# Mutating a minibinder against a Zavarzinia cyclic nucleotide-binding protein

The target was a cyclic nucleotide-binding protein from Zavarzinia.

Target sequence: MSLSEDAATLAGVPLFQGVDPARLKLIAFAAERQTVPAGTLLVRQGEAGDAVYVVLSGEASALVDAADGSTIRVGGVPAGTLFGEVALLADVPRTATVKADTEVAVLRLDADLFFDLVQEFPGVGIAVMRELARRLDRSTALLRDRR

Starting binder sequence: PPPSAARRRLLRRLRRRIFRFFLRLLNAGDGANPAAIFAEFPAEIIAELRRSPDISDEDVAAFRQRLREYLSFLELRLVFYPRARARRRRRRRR

A model of the two together, with the target as the first chain:
């Protein structure tokens, strides 16, 4: 798999919008590509977070274990999706399990690399803030609908 | 197991060092000569890989190949640096 192919996938990820091609290829160089079979747990709810992931291909599901022992699917995690950043940014355990529904390829950014990106790439830091703001806005809208 | 985990940690650390080096080069703009700077940097990286008991010759070769791929891209982008270096015409010898 070439750096050019991985960089092209990263260019489509909202987190990396505005990052120039030379820097995208450098990010792809530094990241670790992993391919996992269907059924693999990429992250597990409750575990310490040590990395962020970008889905390159395939589909995964976000699952949450409720207090009563049930497991709830809270959303899809398709190609182009960033996940795992909340645990690193908020310094909390993984908030959900991410399970591969198909064979999934990801780029894994360990914590040191992720924080290097946030510090060194102003656009990445802004994109992280925008993504968190969008999630907060969605949560607030759901609360208005429910009370 | 320890050998696999130690191997992964070392490779991640070295990729990050290369990332930070080239990011500084890219941020410095058009004044840098990566070929001159990189001549010393690869030797330091390779020496550290060889010191690890869990790193095979194949690991070293794969790491060098991945780095070469990035360097080939970078040289195409920075083609004008040879003209600036040629204008100075200084051999780096003593």
């Amino acid at each position: 798999m070439s750096l050019s192919e991985d960089a092209a996938t990263l260019a489509g990820v909202p987190l990396f919008q505005g990052v120039d091609p030379a820097r995208l290829k450098l990010i792809a160089f530094a990241a670790e590509r992993q391919t996992v079979p269907a059924g693999t747990l990429l992250v597990r709810q409750g575990e310490a977070g040590d990395a962020v992931y970008v889905v390159l291909s395939g589909e995964a599901s976000a699952l949450v274990d409720a207090a009563d022992g049930s497991t709830i699917r809270v959303g899809g995690v398709p190609a182009g999706t960033l996940f795992g950043e909340v645990a690193l940014l908020a310094d909390v355990p993984r908030t959900a399990t991410v399970k591969a529904d198909t064979e999934v390829a990801v780029l894994r950014l360990d914590a040191d690399l992720f924080f290097d990106l946030v510090q060194e790439f102003p656009g990445v830091g802004i994109a992280v803030m925008r993504e968190l703001a969008r999630r907060l806005d969605r949560s607030t809208a759901l609360l208005r609908d429910r009370r | 197991p320890p050998p696999s985990a130690a191997r992964r940690r070392l490779l991640r650390r070295l990729r990050r060092r290369i990332f930070r080096f080239f990011l500084r080069l890219l941020n410095a703009g058009d004044g840098a000569n990566p070929a001159a700077i990189f001549a010393e940097f690869p030797a330091e990286i390779i020496a550290e890989l060889r010191r690890s008991p869990d790193i095979s010759d194949e690991d070293v070769a794969a790491f060098r190949q991945r780095l070469r791929e990035y360097l080939s891209f970078l040289e195409l982008r920075l083609v004008f640096y040879p003209r600036a270096r040629a204008r100075r015409r200084r051999r780096r010898r003593r």

All structures and binding changes described here were computed by a model, and none was measured.

## 1. Positions 20 and 26

Mutating the binder from R to Q at position 20 and L to F at position 26 gave a large predicted loss. In the parent sequence, R20 formed a salt bridge with target D116, while binder L26 lay against target A22 and R23. The mutant could not be placed reliably, so the missing charge, the bulkier ring or both may have been responsible.

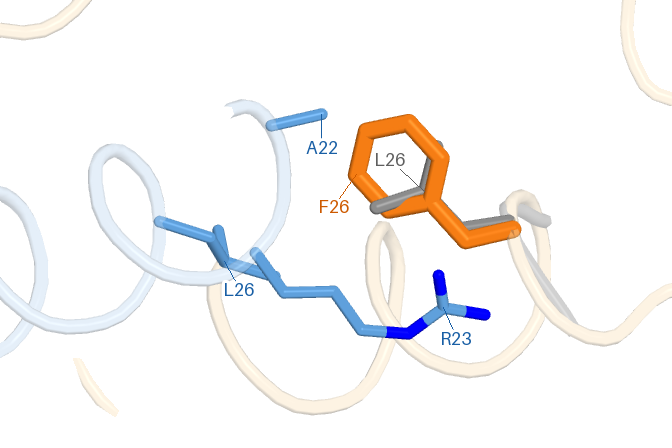
L to F at position 26 beside target A22, R23 and L26, with the old side chain gray, the new one orange and target residues blue. Throughout, dashed lines are the polar contacts of just the one model drawn; the text goes by what most predictions agree on, which may be fewer bonds.

## 2. Positions 67 and 69

Computed binding went down with L to I at position 67 and E to W at position 69. Binder L67 had touched target F29, and E69 had hydrogen-bonded to the backbone of target L3. Tryptophan cannot accept that bond as a carboxylate does, but without a dependable model of the complex, neither mutation could be singled out.

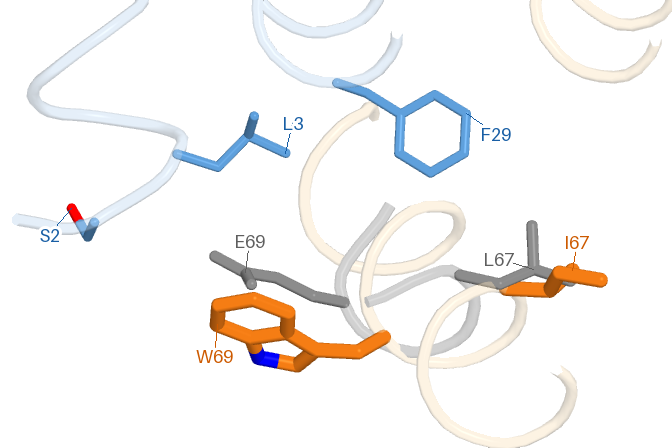
L to I at position 67 and E to W at position 69, near target S2, L3 and F29.

## 3. Positions 23 and 26

L to F at position 23 with L to M at position 26 was predicted to be deleterious. Both leucines had met target R23, with binder L23 also reaching target E120 and F121. The mutant's placement was uncertain, leaving poorer fit around R23 as only a possible cause.

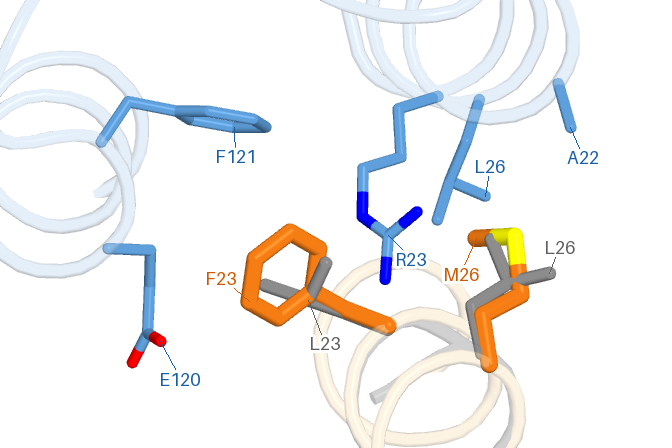
L to F at position 23 and L to M at position 26, with target A22, R23, L26, E120 and F121.

## 4. Position 67

L to R at position 67 produced a predicted loss. Leucine had packed against target F29, whereas arginine only grazed it, and the backbone hydrogen bond between binder L26 and target R23 disappeared. A compact hydrophobic side chain probably suited the aromatic ring better than a long, charged one.

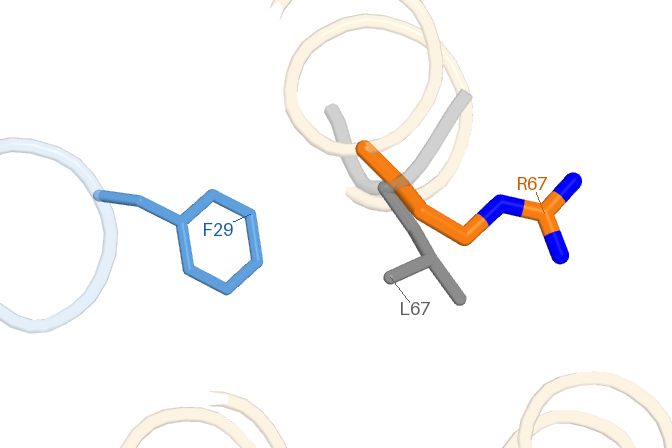
L to R at position 67, beside target F29.

## 5. Positions 19 and 27

With F to N at position 19 and N to V at position 27, computed binding fell sharply and no credible binding mode emerged. Binder F19 had occupied a hydrophobic patch of target L26, I27, A30, L113 and L117, which a small polar residue would be expected to fill poorly. Valine also could not reproduce the hydrogen bond from N27 to target R23, so the blame may have been shared.

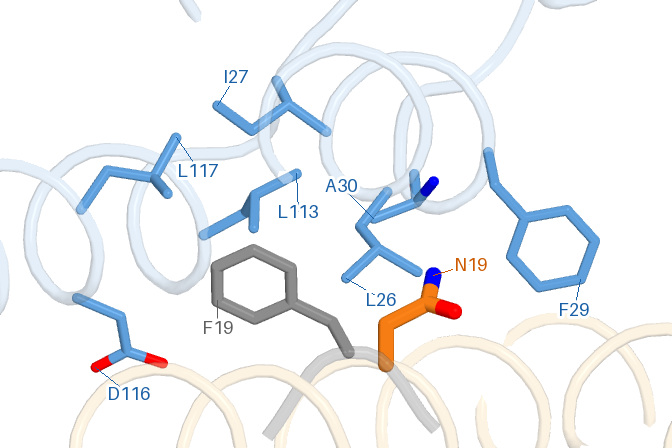
F to N at position 19, among target L26, I27, F29, A30, L113, D116 and L117.

## 6. Position 20

R to A at position 20 was predicted to be deleterious. Alanine could not replace the salt bridge to target D116, and the model no longer settled on an arrangement. This isolated mutation suggested that the charge pair mattered, consistent with trial 1.

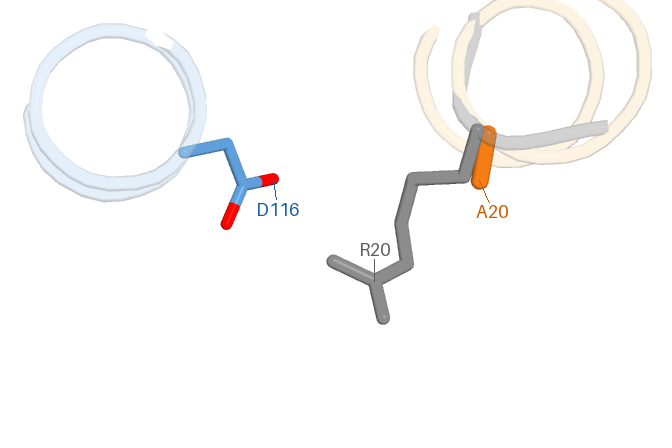
R to A at position 20, opposite target D116.

## 7. Position 70

Y to A at position 70 was predicted to be neutral, and the parent sequence was kept. Tyrosine had covered target L3, K25 and L26, whereas alanine touched target F29. A new salt bridge between binder R8 and target E32 may have compensated, or the ring may have contributed less than its contacts implied.

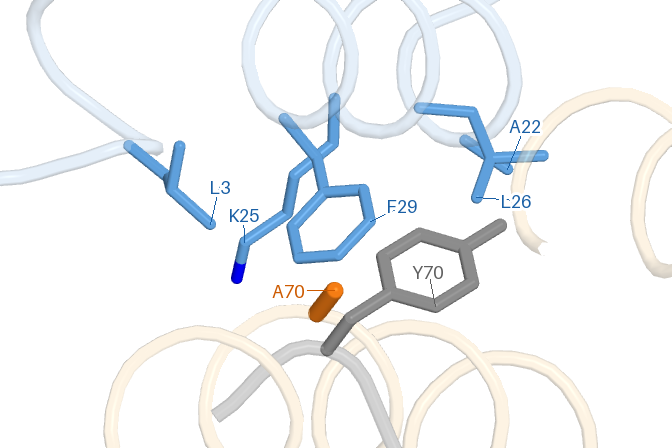
Y to A at position 70, with target L3, A22, K25, L26 and F29.

## 8. Position 15

A large predicted loss followed R to Q at position 15. Arginine had lain against target F29 and A30, and the glutamine variant yielded no trustworthy complex. Arginine's length or charge may have mattered, although that packing alone did not explain the size of the loss.

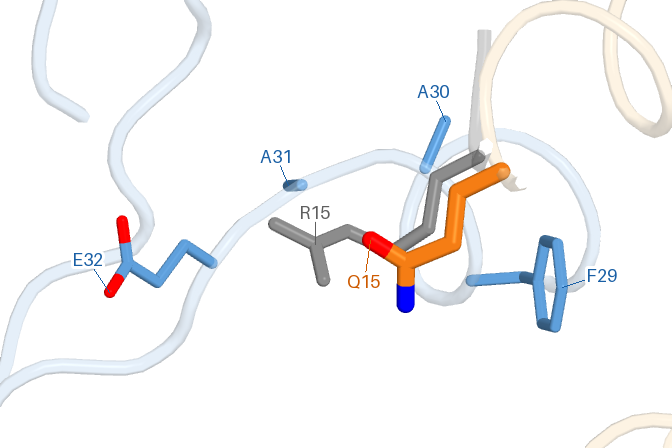
R to Q at position 15, near target F29, A30, A31 and E32.

## 9. Positions 18 and 73

I to V at position 18 and F to H at position 73 brought a large predicted gain, and this variant became the parent sequence. Valine kept isoleucine's contact with target F29, while histidine stayed against target K25 but left A22. Binder R66 gained a hydrogen bond to the backbone of target A31. Meanwhile, binder R16 lost its salt bridge to target D112, and binder Y70 and R77 drew away from target L3 and A22, respectively. The smaller side chains may have let the helices settle differently, but the contacts offered no clear explanation.

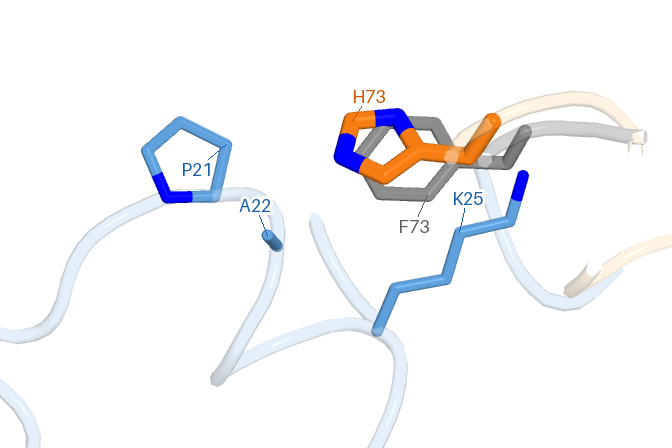
F to H at position 73, beside target P21, A22 and K25.

## 10. Positions 22 and 66

Computed binding dropped steeply after F to E at position 22 and R to L at position 66. Binder F22 had packed against target L26, and R66 had hydrogen-bonded to the backbone of target A28, F29 and A31. Placing a charge against leucine and removing those hydrogen-bond donors were both plausible costs, which the uncertain structure could not separate.

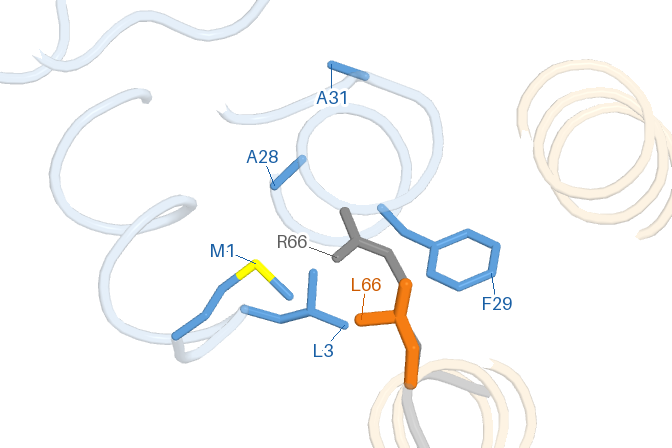
R to L at position 66, with target M1, L3, A28, F29 and A31.

## 11. Position 12

R to H at position 12 left computed binding essentially unchanged and was not carried forward. Arginine had paired with target E32 while sitting close to the like charge of target R108. Histidine instead hydrogen-bonded to target D110 and D112, and binder R16 regained its salt bridge to D112. One set of polar contacts apparently substituted for another.

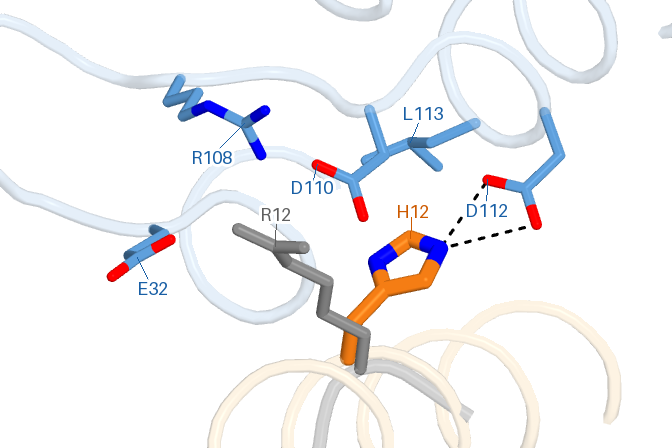
R to H at position 12, near target E32, R108, D110, D112 and L113.

## 12. Positions 16 and 66

R to W at position 16 with R to L at position 66 was predicted to be strongly deleterious. Binder R16 had touched target D112 and paired with D116, while R66 had bonded to the target backbone. No convincing complex was obtained. Leucine at 66 was shared with trial 10, making it a suspect, though tryptophan's bulk could also have contributed.

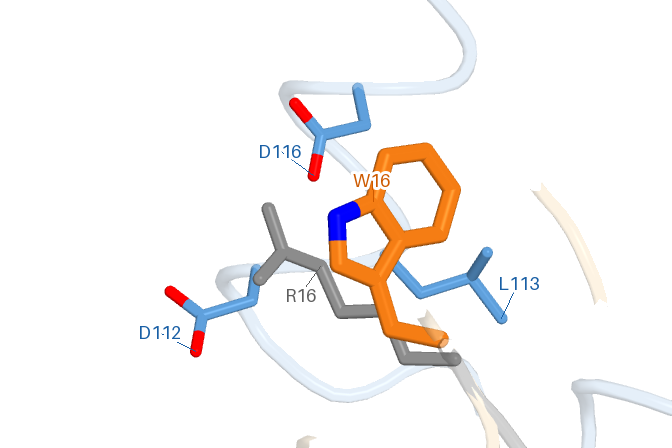
R to W at position 16, facing target D112, L113 and D116.

## 13. Positions 19 and 66

F to Y at position 19 and R to Q at position 66 lowered computed binding. Tyrosine retained most of the hydrophobic patch but lost target F121. Glutamine still touched target F29 but made none of arginine's backbone hydrogen bonds. Binder R15 also left target A30, and binder L67 left F29. New contacts, including a salt bridge from binder R16 to target D110, apparently did not offset these losses.

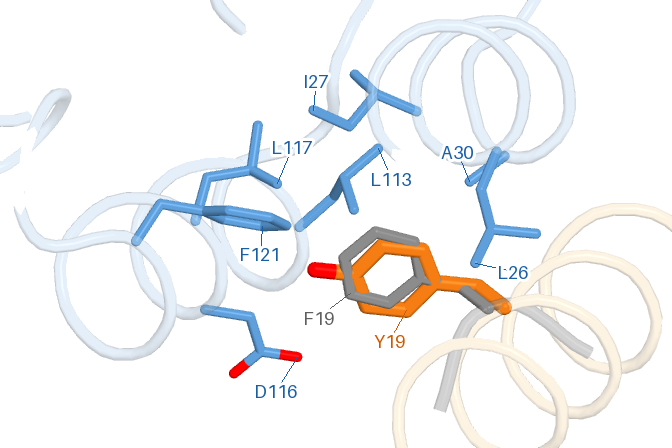
F to Y at position 19, among target L26, I27, A30, L113, D116, L117 and F121.

## 14. Positions 16 and 23

Computed binding went up with R to L at position 16 and L to M at position 23, and both entered the parent sequence. Binder L16 gave up the salt bridge to target D116 but packed against D112 and L113. Binder M23 kept target R23, E120 and F121 and also reached target L26.

Elsewhere, binder N27 gained a hydrogen bond to target E120, and Y70 returned to target L3. Binder R66 traded its backbone bonds to target F29 and A31 for a salt bridge with D6. Fuller coverage of the hydrophobic patch may have explained the gain, but neither mutation was tested alone.

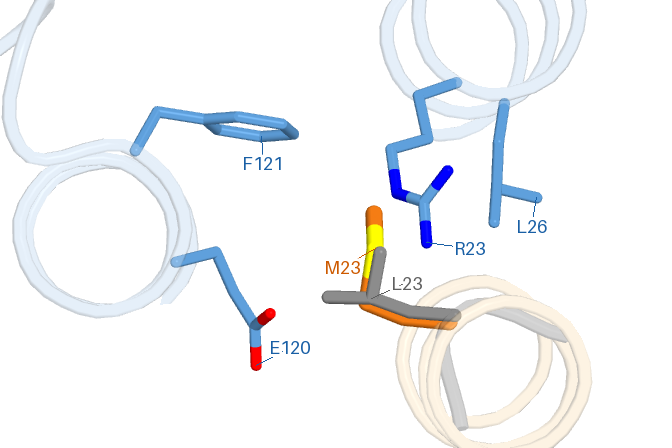
L to M at position 23, with target R23, L26, E120 and F121.

## 15. Position 73

H to F at position 73 was predicted to be beneficial and was carried forward. Histidine had by then formed a hydrogen bond with target K25, whereas phenylalanine packed across target P21, A22 and K25. Binder Y70 gained a hydrogen bond to the backbone of A22 and binder R66 reached target L3, while binder R15 lost a salt bridge to target E32. Broader nonpolar contact seemed to outweigh the lost polar bonds. This hinted that valine had driven the gain in trial 9, although the surrounding sequence had since changed.

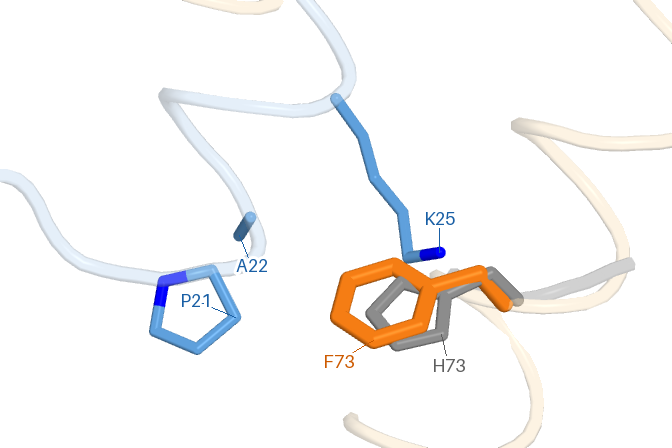
H to F at position 73, against target P21, A22 and K25.

## 16. Positions 19 and 73

F to Y at position 19 with F to H at position 73 gave a predicted loss. Tyrosine no longer touched target I27. Histidine hydrogen-bonded to target S4 but left P21 and A22, and binder Y70 lost its bond to the A22 backbone. Undoing trial 15 could itself have explained the decline, so tyrosine's own effect remained uncertain.

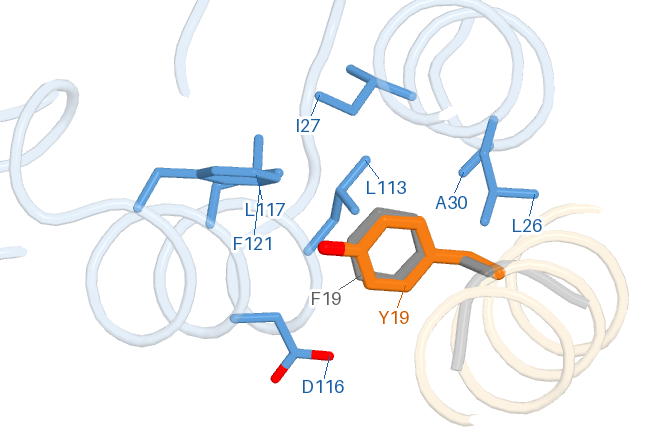
F to Y at position 19, surrounded by target L26, I27, A30, L113, D116, L117 and F121.

## The final design and the target's preferences

The best design came from trial 15 and showed a large predicted gain over the start, with a confidently modelled interface. It differed by R to L at position 16, I to V at position 18 and L to M at position 23.

Final binder sequence: PPPSAARRRLLRRLRLRVFRFFMRLLNAGDGANPAAIFAEFPAEIIAELRRSPDISDEDVAAFRQRLREYLSFLELRLVFYPRARARRRRRRRR

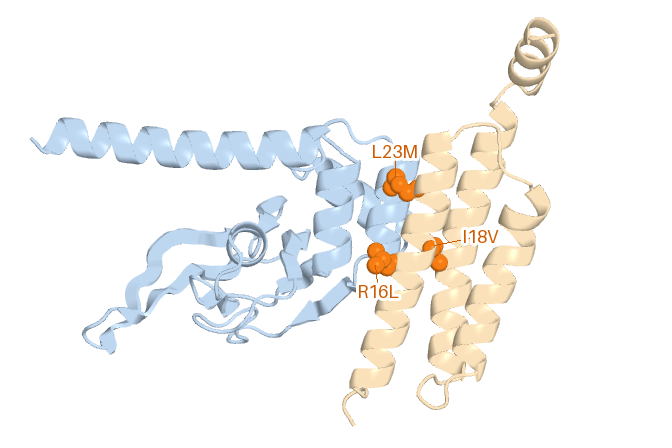
The final complex, with the target pale blue, the binder pale orange and side chains that differ from the start as orange spheres.

The predictions favored a hydrophobic core on the binder's first helix: F19 in the patch around target L26, I27, A30, L113 and L117, flanked by L16, F22 and flexible M23. Target F29 was well served by binder V18 and, from the third helix, L67. Phenylalanine was preferred to histidine at binder position 73, over target P21, A22 and K25.

Around this core, the predictions favored arginine at binder position 15, against target F29 and A30, and at position 20, opposite target D116. Binder R66, bonded to the target backbone and D6, also appeared worth keeping, though it was only replaced alongside other mutations. Binder positions 12 and 70 each tolerated a very different residue.

The clearest changes to avoid were shortening and neutralizing binder R15 or R20 and placing arginine at 67. Paired mutations argued more tentatively against polar groups at binder positions 19 and 22, large rings at 16, 23, 26 and 69, and removing the hydrogen-bonding side chain at 27.